# Reading a nanobody interface, edit by edit

An isoleucine stands out from a helix of the target, an HI0074 family nucleotidyltransferase substrate binding protein from Treponema. The starting nanobody (VHH) gathers hydrophobic side chains around it. Every structure and binding outcome here comes from computation, not measurement.

Target sequence: MDNTQNIRWKQRFQNFEKAFLLLKEIVESKDDLSEYEAIVQEGIVQRFEYTFELAWKTLKDKMEFDGISFERISPKYVFKDAYKSKYIDDIDVWIEMTNSRNLMSHTYDSLKLPEILKNIKEEFYPEMLKIYNYFESEI

Starting nanobody: QLQLVESGGGLVQAGGSLRLSCTASGSISNAGWFRQGPGKEREFVAVISTSGGSTYYVDSVKGRFTISRDNAKNTLYLQMNSLKSEDTAVYYCAALSAVGDNRVYWGKGTRVTVSS

This is the structural model for those sequences.
């Protein structure tokens, strides 16, 4: 059966796509995300975190669909196998997203927000766009 | 459309406390409080993440104000302790919708007056 409703990675991609398009709109609307009001800046971080969770889980499901088996399921292990199998070409950025997501979810203060927003704009969002385009090409 | 309604404002003496509430008509993601003092522009006060696990405050209220939320009630709170006359303002609730768009929704405001 070859429709989106019956294939797990395609079902998860629908949710990833919804989250990603909201992130894309808000990130692409300004060159400098620090120009947004504080509530929007926090909103960008939260949308990034949610979108990242869906991205790596969609990637895992796609790789399983393609025949890859995982001994451990965690973001870093998925990214190692994804890099080895050429699903991604910049593993360092994906590892940095994992580290930043963990830092964001535990403790957050005003001194780290500008750095986090800069990383989202300049490093993380561009990688998220690449994986989005990959998934879309495979639908 | 998301609707936000603030309550809990009033007159209080310096050093006193007030608790503001903001009830939303639907699910909200990031939410916060802003205020506008007499003759001043509206300024950021506090913001809280969707889960409530992350908070951020303007320096002038740190240690005195606490933002919190009850997602089961779609309600945002601001506990204001050790109030000063410079905290006199109209306080506004603001929130992003959980889904659908990236717009910031605003309440009508609740007035807080701190007397000496």
């Amino acid at each position: 059966m070859d429709n989106t409703q019956n294939i797990r990675w395609k079902q998860r991609f629908q949710n990833f796509e919804k989250a990603f398009l909201l992130l894309k709109e808000i990130v692409e609307s300004k060159d400098d995300l620090s120009e947004y009001e504080a509530i929007v800046q926090e909103g960008i971080v939260q949308r990034f975190e949610y979108t990242f969770e869906l991205a790596w889980k969609t990637l895992k499901d796609k790789m399983e669909f393609d025949g890859i088996s995982f001994e451990r399921i965690s973001p870093k292990y998925v990214f190692k196998d994804a890099y080895k199998s050429k699903y991604i070409d910049d593993i360092d950025v994906w590892i940095e997203m994992t580290n930043s997501r963990n830092l964001m979810s535990h403790t957050y203060d005003s001194l780290k927000l500008p750095e986090i927003l800069k990383n989202i704009k300049e490093e993380f969002y561009p990688e998220m766009l690449k994986i989005y385009n990959y998934f879309e090409s495979e639908i | 459309q998301l609707q936000l309604v603030e309550s809990g404002g009033g007159l209080v003496q310096a050093g006193g406390s007030l608790r503001l509430s903001c009830t939303a008509s639907g699910s909200i993601s990031n939410a916060g409080w802003f205020r506008q003092g007499p003759g001043k522009e509206r300024e950021f006060v506090a913001v809280i993440s969707t889960s409530g696990g992350s908070t951020y405050y303007v320096d002038s209220v740190k240690g005195r104000f606490t933002i919190s939320r009850d997602n089961a009630k779609n309600t945002l709170y601001l506990q204001m302790n050790s109030l000063k006359s410079e905290d006199t303002a109209v306080y506004y609730c603001a929130a992003l919708s959980a889904v659908g768009d990236n717009r910031v929704y605003w309440g009508k405001g609740t007035r807080v007056t701190v007397s000496s």

Numbering runs sequentially along each chain, not by an antibody scheme. The isoleucine is target Ile39, met by binder Phe34, Val47 and Val104. Nearby, binder Asn30, Asp101 and Asn102 supply hydrogen bonds. All edits are to the binder, and each design is built from and compared with the best so far, called the template.

## 1. S49D and G100S

Binder Ser49 grazes target Gln46, and binder Gly100 grazes target Leu22. Do S49D and G100S together reduce affinity for the target?

Prediction: Yes, affinity seems to fall sharply, and the template stays.

The variant has no reliable pose. A new charge near target Glu42 or a less flexible loop could be responsible, but the pair does not separate these possibilities.

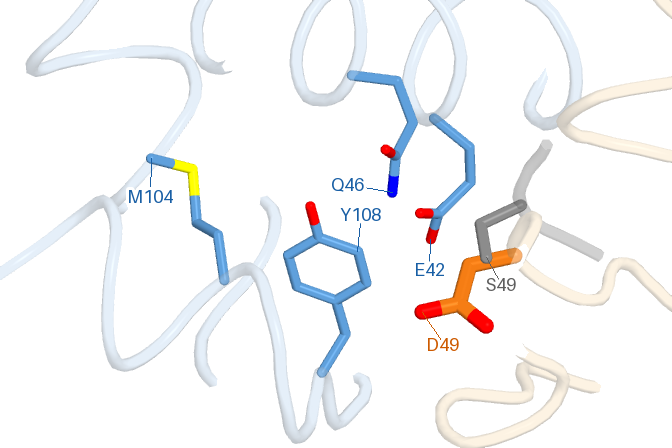
S49D, with the old side chain in gray, the new one in orange, and target Glu42, Gln46, Met104 and Tyr108 in blue. Here and below, any dashes link polar atoms that lie close in one sampled model; the text counts only contacts that most of the models share.

## 2. T55W and N102Q

Binder Thr55 lightly touches target Tyr108. Binder Asn102 hydrogen-bonds to target Glu25, Arg47 and the Leu22 backbone, and rests against Ile26. What do T55W and N102Q do to binding?

Prediction: They severely impair it, and neither is kept.

No dependable placement emerges. Glutamine's extra carbon may misalign a closely fitted set of hydrogen bonds, though the bulky tryptophan could also be at fault.

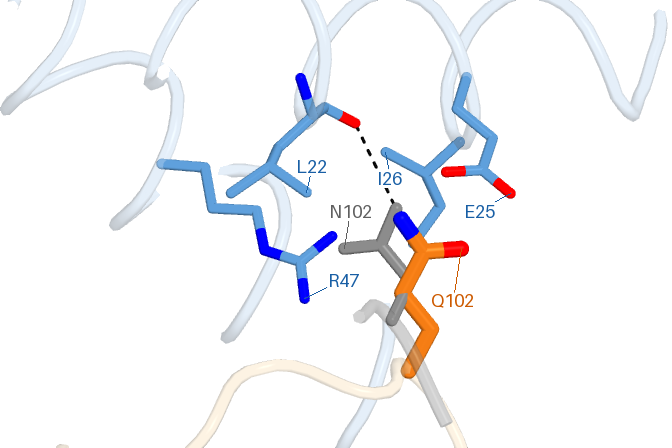
N102Q beside target Leu22, Glu25, Ile26 and Arg47.

## 3. V47N and D101L

Binder Val47 lies against target Ile39 and Glu42, while the backbone of binder Asp101 hydrogen-bonds to target Arg47. Does the V47N and D101L variant weaken or strengthen the association?

Prediction: It weakens it greatly, so the template stands.

How this variant sits is uncertain. Asparagine puts a polar group into a hydrophobic contact, and leucine removes a charge from the loop. Either might be costly.

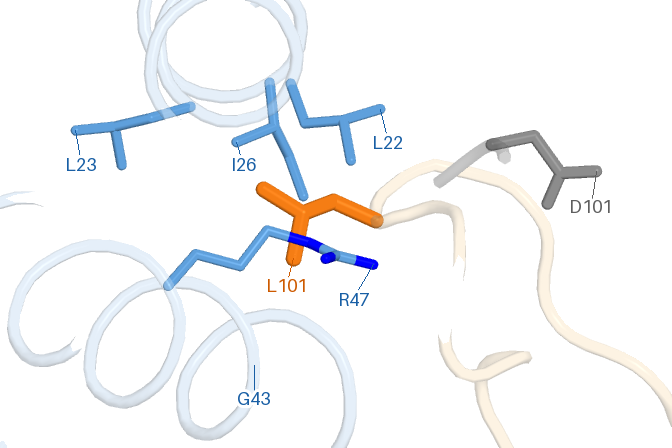
D101L laid onto the template's pose, with target Leu22, Leu23, Ile26, Gly43 and Arg47.

## 4. N30H

Binder Asn30 hydrogen-bonds to the backbone of target Glu42 and nestles against Glu42, Gly43 and Gln46. Does N30H reduce affinity?

Prediction: Yes, affinity seems to decrease, and Asn30 stays.

The pose is too uncertain to assign contacts. A histidine ring is probably harder to fit this close to the helix than a small amide.

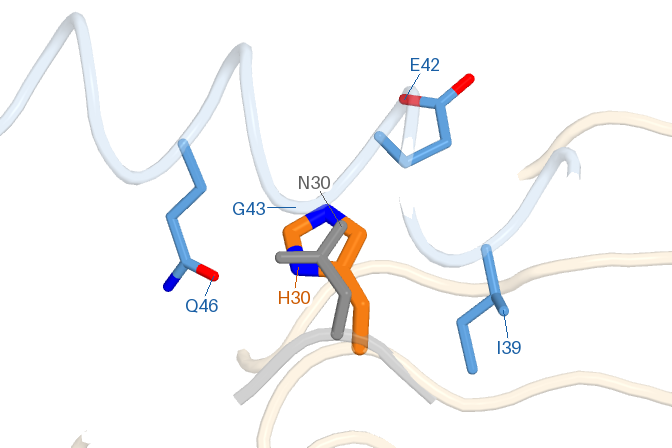
N30H with target Ile39, Glu42, Gly43 and Gln46.

## 5. S97V

Binder Ser97 only brushes target Arg47. What does S97V do to binding?

Prediction: It enhances binding, and this design becomes the template.

The backbones of binder Val97 and Ala98 now hydrogen-bond to target Arg47. Binder Asn30 shifts its bond from the backbone of target Glu42 to that of Ile39 and leaves Gly43. Since the bonds to the arginine use the backbone, branched valine may act by shaping the loop.

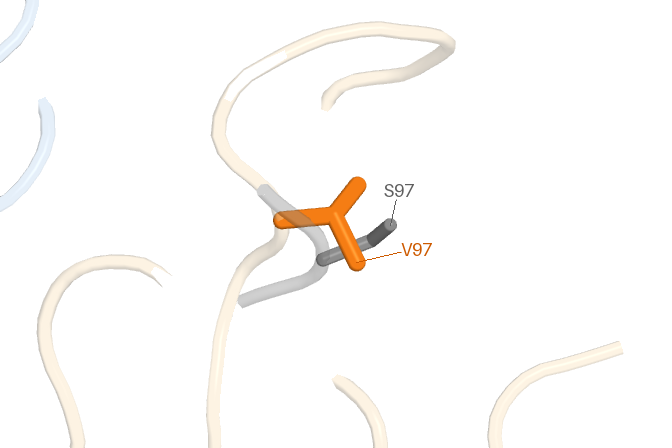
S97V, with no target residue near enough to draw.

## 6. G53L and T55V

In this template, binder Gly53 and Thr55 have no consistent contact with the target. Does the G53L and T55V variant weaken or strengthen the association?

Prediction: It strengthens it, and both edits join the template.

The backbone of binder Leu53 hydrogen-bonds to target Thr107, and binder Val55 skims target Thr107 and Tyr108. Binder Asn102 also settles against target Leu22. The edited loop may lie closer to the target, but neither edit can be credited alone.

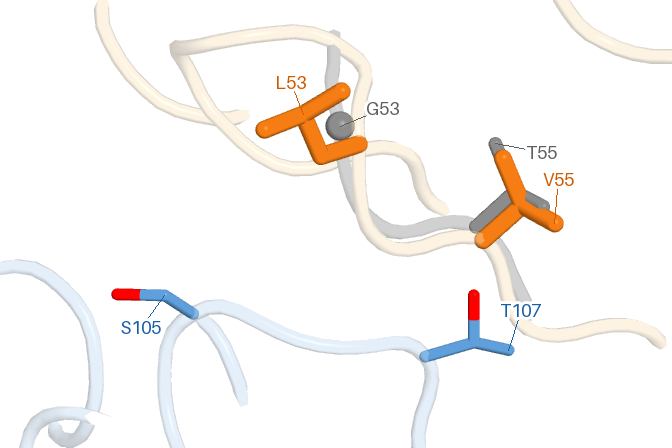
G53L and T55V near target Ser105 and Thr107.

## 7. V97S and V104I

Binder Val97 bonds through its backbone to target Arg47, and binder Val104 rests on target Ile39. Do V97S and V104I reduce affinity?

Prediction: Yes, affinity seems to drop steeply, and both valines stay.

Binder Ile104 reaches target Glu37, Ile39 and Val40, but binder residues 97 and 98 lose their bonds to target Arg47. Binder Asn30 loses its bond to target Ile39 and its packing against Gln46. The larger isoleucine may displace its neighbours, although the serine could contribute too.

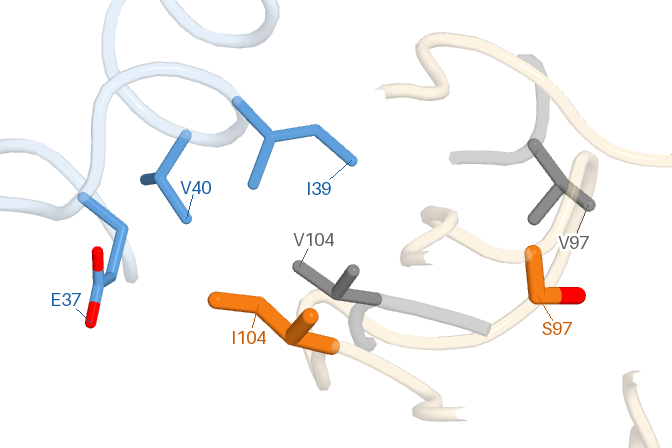
V104I and V97S, with target Glu37, Ile39 and Val40.

## 8. V97S

Binder Val97, with its backbone bond to target Arg47, now changes alone. What does V97S do to binding?

Prediction: It impairs binding, so the template keeps valine.

Serine retains that bond, but binder Asn30 again loses its bond to target Ile39 and its packing against Gln46. Binder Ser54 loses a bond to the backbone of target His106. This suggests valine helps indirectly, and the larger loss in design 7 points to an added cost from V104I.

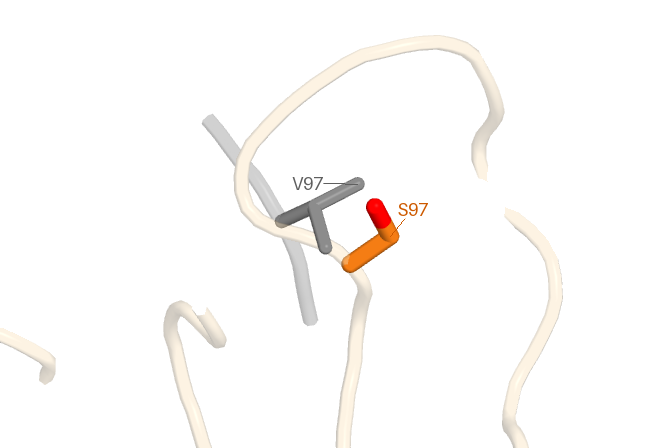
V97S, with no target residue within drawing range.

## 9. D101E

Binder Asp101 hydrogen-bonds to target Arg47 through its backbone. Does the D101E variant weaken or strengthen the association?

Prediction: It weakens it, and the edit is dropped.

Glutamate keeps both charge and bond. However, binder Asn30 switches from the backbone of target Ile39 to that of Glu42, and binder Ser54 loses its bond to target His106. The local contacts do not explain the loss, though the longer side chain may shift the binder's seating.

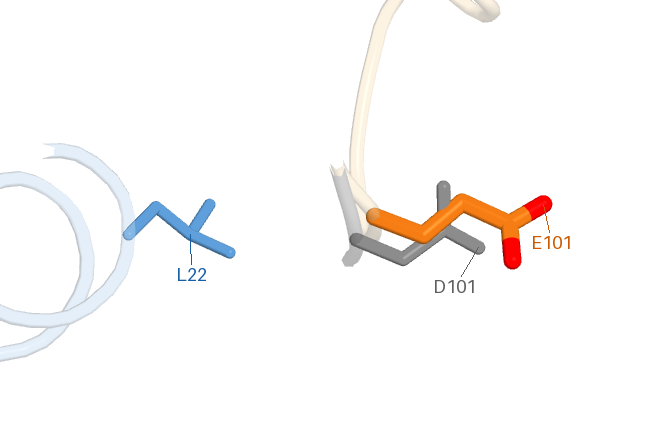
D101E beside target Leu22.

## 10. L96G

Binder Leu96 presses against target Ile39. Does L96G reduce affinity?

Prediction: Yes, affinity seems to decrease, and leucine stays.

Glycine makes no lasting contact. Binder Ser54 gains a bond to the backbone of target Met104, while binder Asn30 stops packing against target Gln46. Removing the side chain likely leaves a gap in the hydrophobic cover over target Ile39.

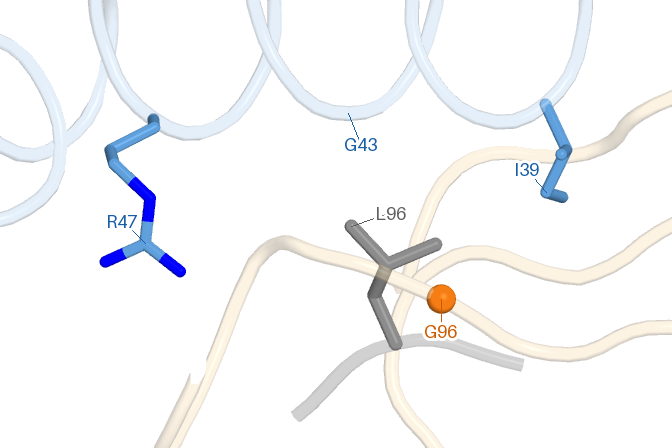
L96G with target Ile39, Gly43 and Arg47.

## 11. G100Y

Binder Gly100 has only glancing contact with target Leu22. What does G100Y do to binding?

Prediction: It greatly impairs binding, leaving the template unchanged.

Tyrosine finds no stable partner, and binder Asn102 no longer rests against target Leu22. The loop may need a backbone shape that glycine adopts easily, which would also fit design 1.

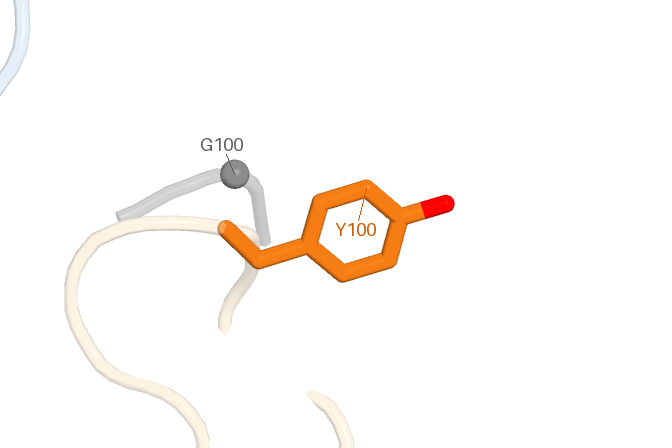
G100Y, with no target residue close enough to show.

## 12. A31Y

Binder Ala31 just reaches target Ile39. Does the A31Y variant weaken or strengthen the association?

Prediction: It weakens it, so alanine remains.

Despite its size, tyrosine still only grazes target Ile39, and binder Asn30 loses its packing against target Gln46. The ring may disturb its neighbour while adding little itself.

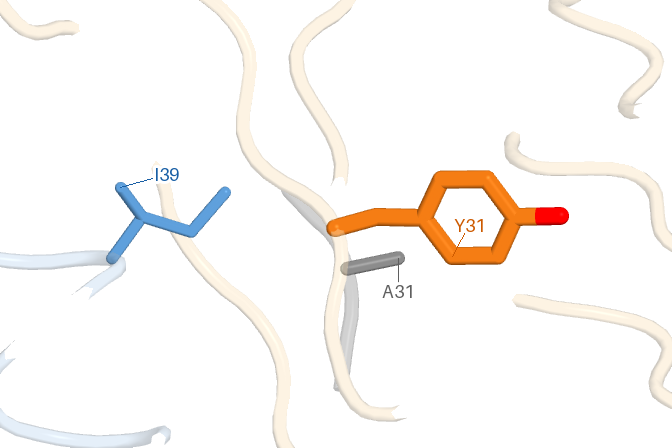
A31Y beside target Ile39.

## 13. L96K

Binder Leu96 is part of the hydrophobic cluster on target Ile39. Does L96K reduce affinity?

Prediction: Yes, affinity seems to fall a long way, and the template holds.

No trustworthy pose results. Burying a charge in this cluster probably costs more than leaving a gap, consistent with the milder loss for glycine.

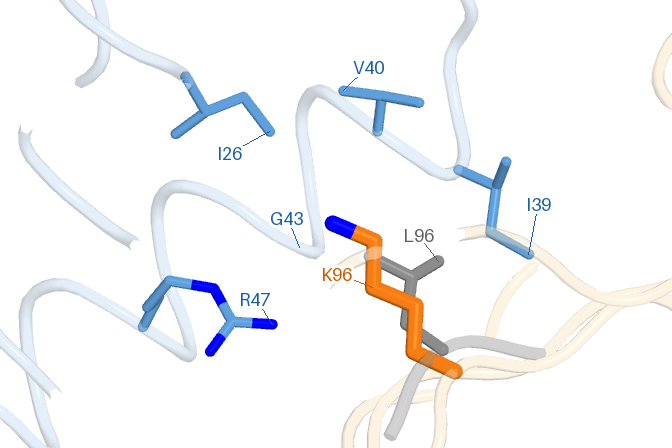
L96K laid onto the template's pose, with target Ile26, Ile39, Val40, Gly43 and Arg47.

## 14. A95P

Binder Ala95 makes faint contact with target Ile39. What does A95P do to binding?

Prediction: It impairs binding severely and is not kept.

The binder cannot be placed with confidence. Proline restricts the backbone and lacks an amide hydrogen, so it may distort the strand leading into binder Leu96 and Val97.

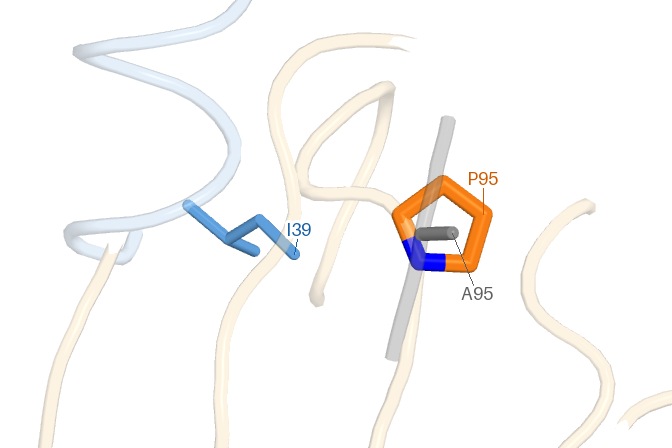
A95P laid onto the template's pose, with target Ile39.

## 15. S49N

Binder Ser49 lightly touches target Glu42 and Gln46. Does the S49N variant weaken or strengthen the association?

Prediction: It weakens it, and serine stays.

Asparagine brushes only target Gln46. Binder Asn30 moves its bond from the backbone of target Ile39 to that of Glu42, and binder Ser54 loses its bond to target His106. Space here may be limited, as would also fit the aspartate in design 1.

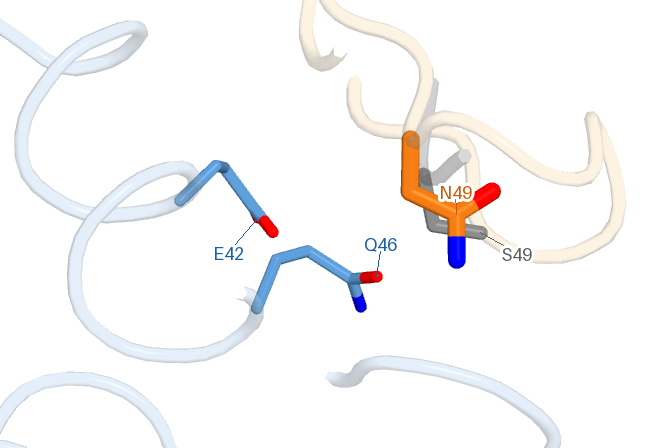
S49N with target Glu42 and Gln46.

## 16. S54R

Binder Ser54 hydrogen-bonds to the backbones of target Ser105 and His106. Does S54R reduce affinity?

Prediction: No, affinity seems to increase, and this design becomes the template.

Arginine trades those bonds for salt bridges with target Glu42 and Glu49 and a hydrogen bond to the Met104 backbone. Its length and positive charge likely let it engage acidic groups beyond serine's reach.

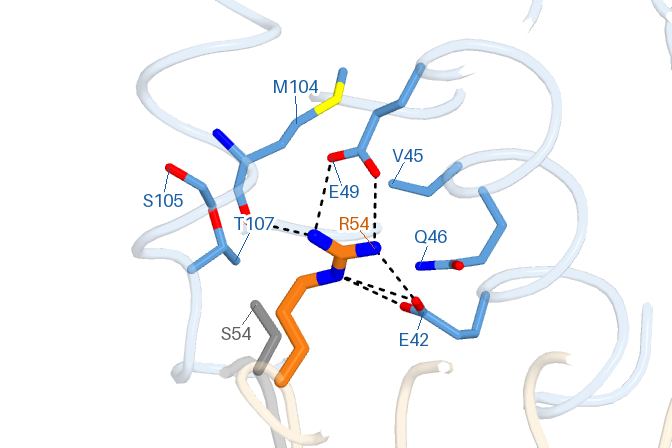
S54R with target Glu42, Val45, Gln46, Glu49, Met104, Ser105 and Thr107.

## What the target wants from a binder

Design 16 ranks best overall, carrying G53L, S54R, T55V and S97V. Its predicted binding is far better than the start's, and its interface is modelled with moderate confidence.

Final nanobody: QLQLVESGGGLVQAGGSLRLSCTASGSISNAGWFRQGPGKEREFVAVISTSGLRVYYVDSVKGRFTISRDNAKNTLYLQMNSLKSEDTAVYYCAALVAVGDNRVYWGKGTRVTVSS

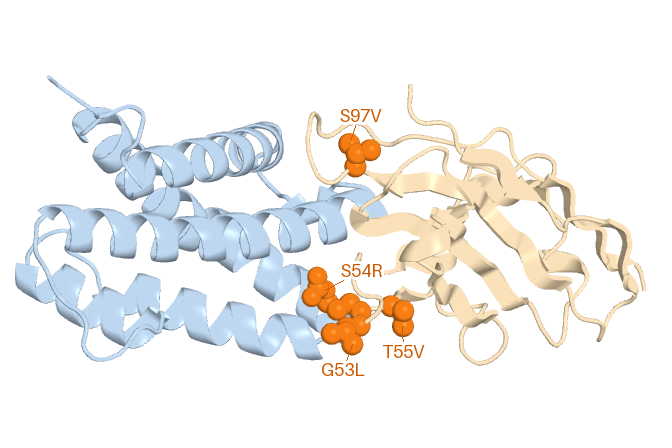
The final complex, with the target in pale blue, the binder in pale orange, and side chains that differ from the start as orange spheres.

The predictions favor a hydrophobic cover for target Ile39, formed by binder Phe34, Val47, Leu96 and Val104. Beside it they favor compact amides: binder Asn30 bonds to the backbone of target Ile39, and binder Asn102 bonds to target Leu22, Glu25 and Arg47. That arginine is also held by the backbones of binder Val97, Ala98 and Asp101, so loop shape appears to matter, with valine preferred at 97, glycine at 100 and aspartate at 101.

For target Glu42 and Glu49, the predictions favor a long, positive side chain at binder position 54. Nonpolar Leu53 and Val55, favored as a pair, flank it, while binder Tyr56 engages target Glu42, Ser110 and Leu113.

On the binder, the predictions disfavor added bulk at 30, 31, 49, 100 and probably 104, proline at 95, and a positive charge or missing side chain at 96. A position that hardly touches this target does not necessarily have room for a larger residue.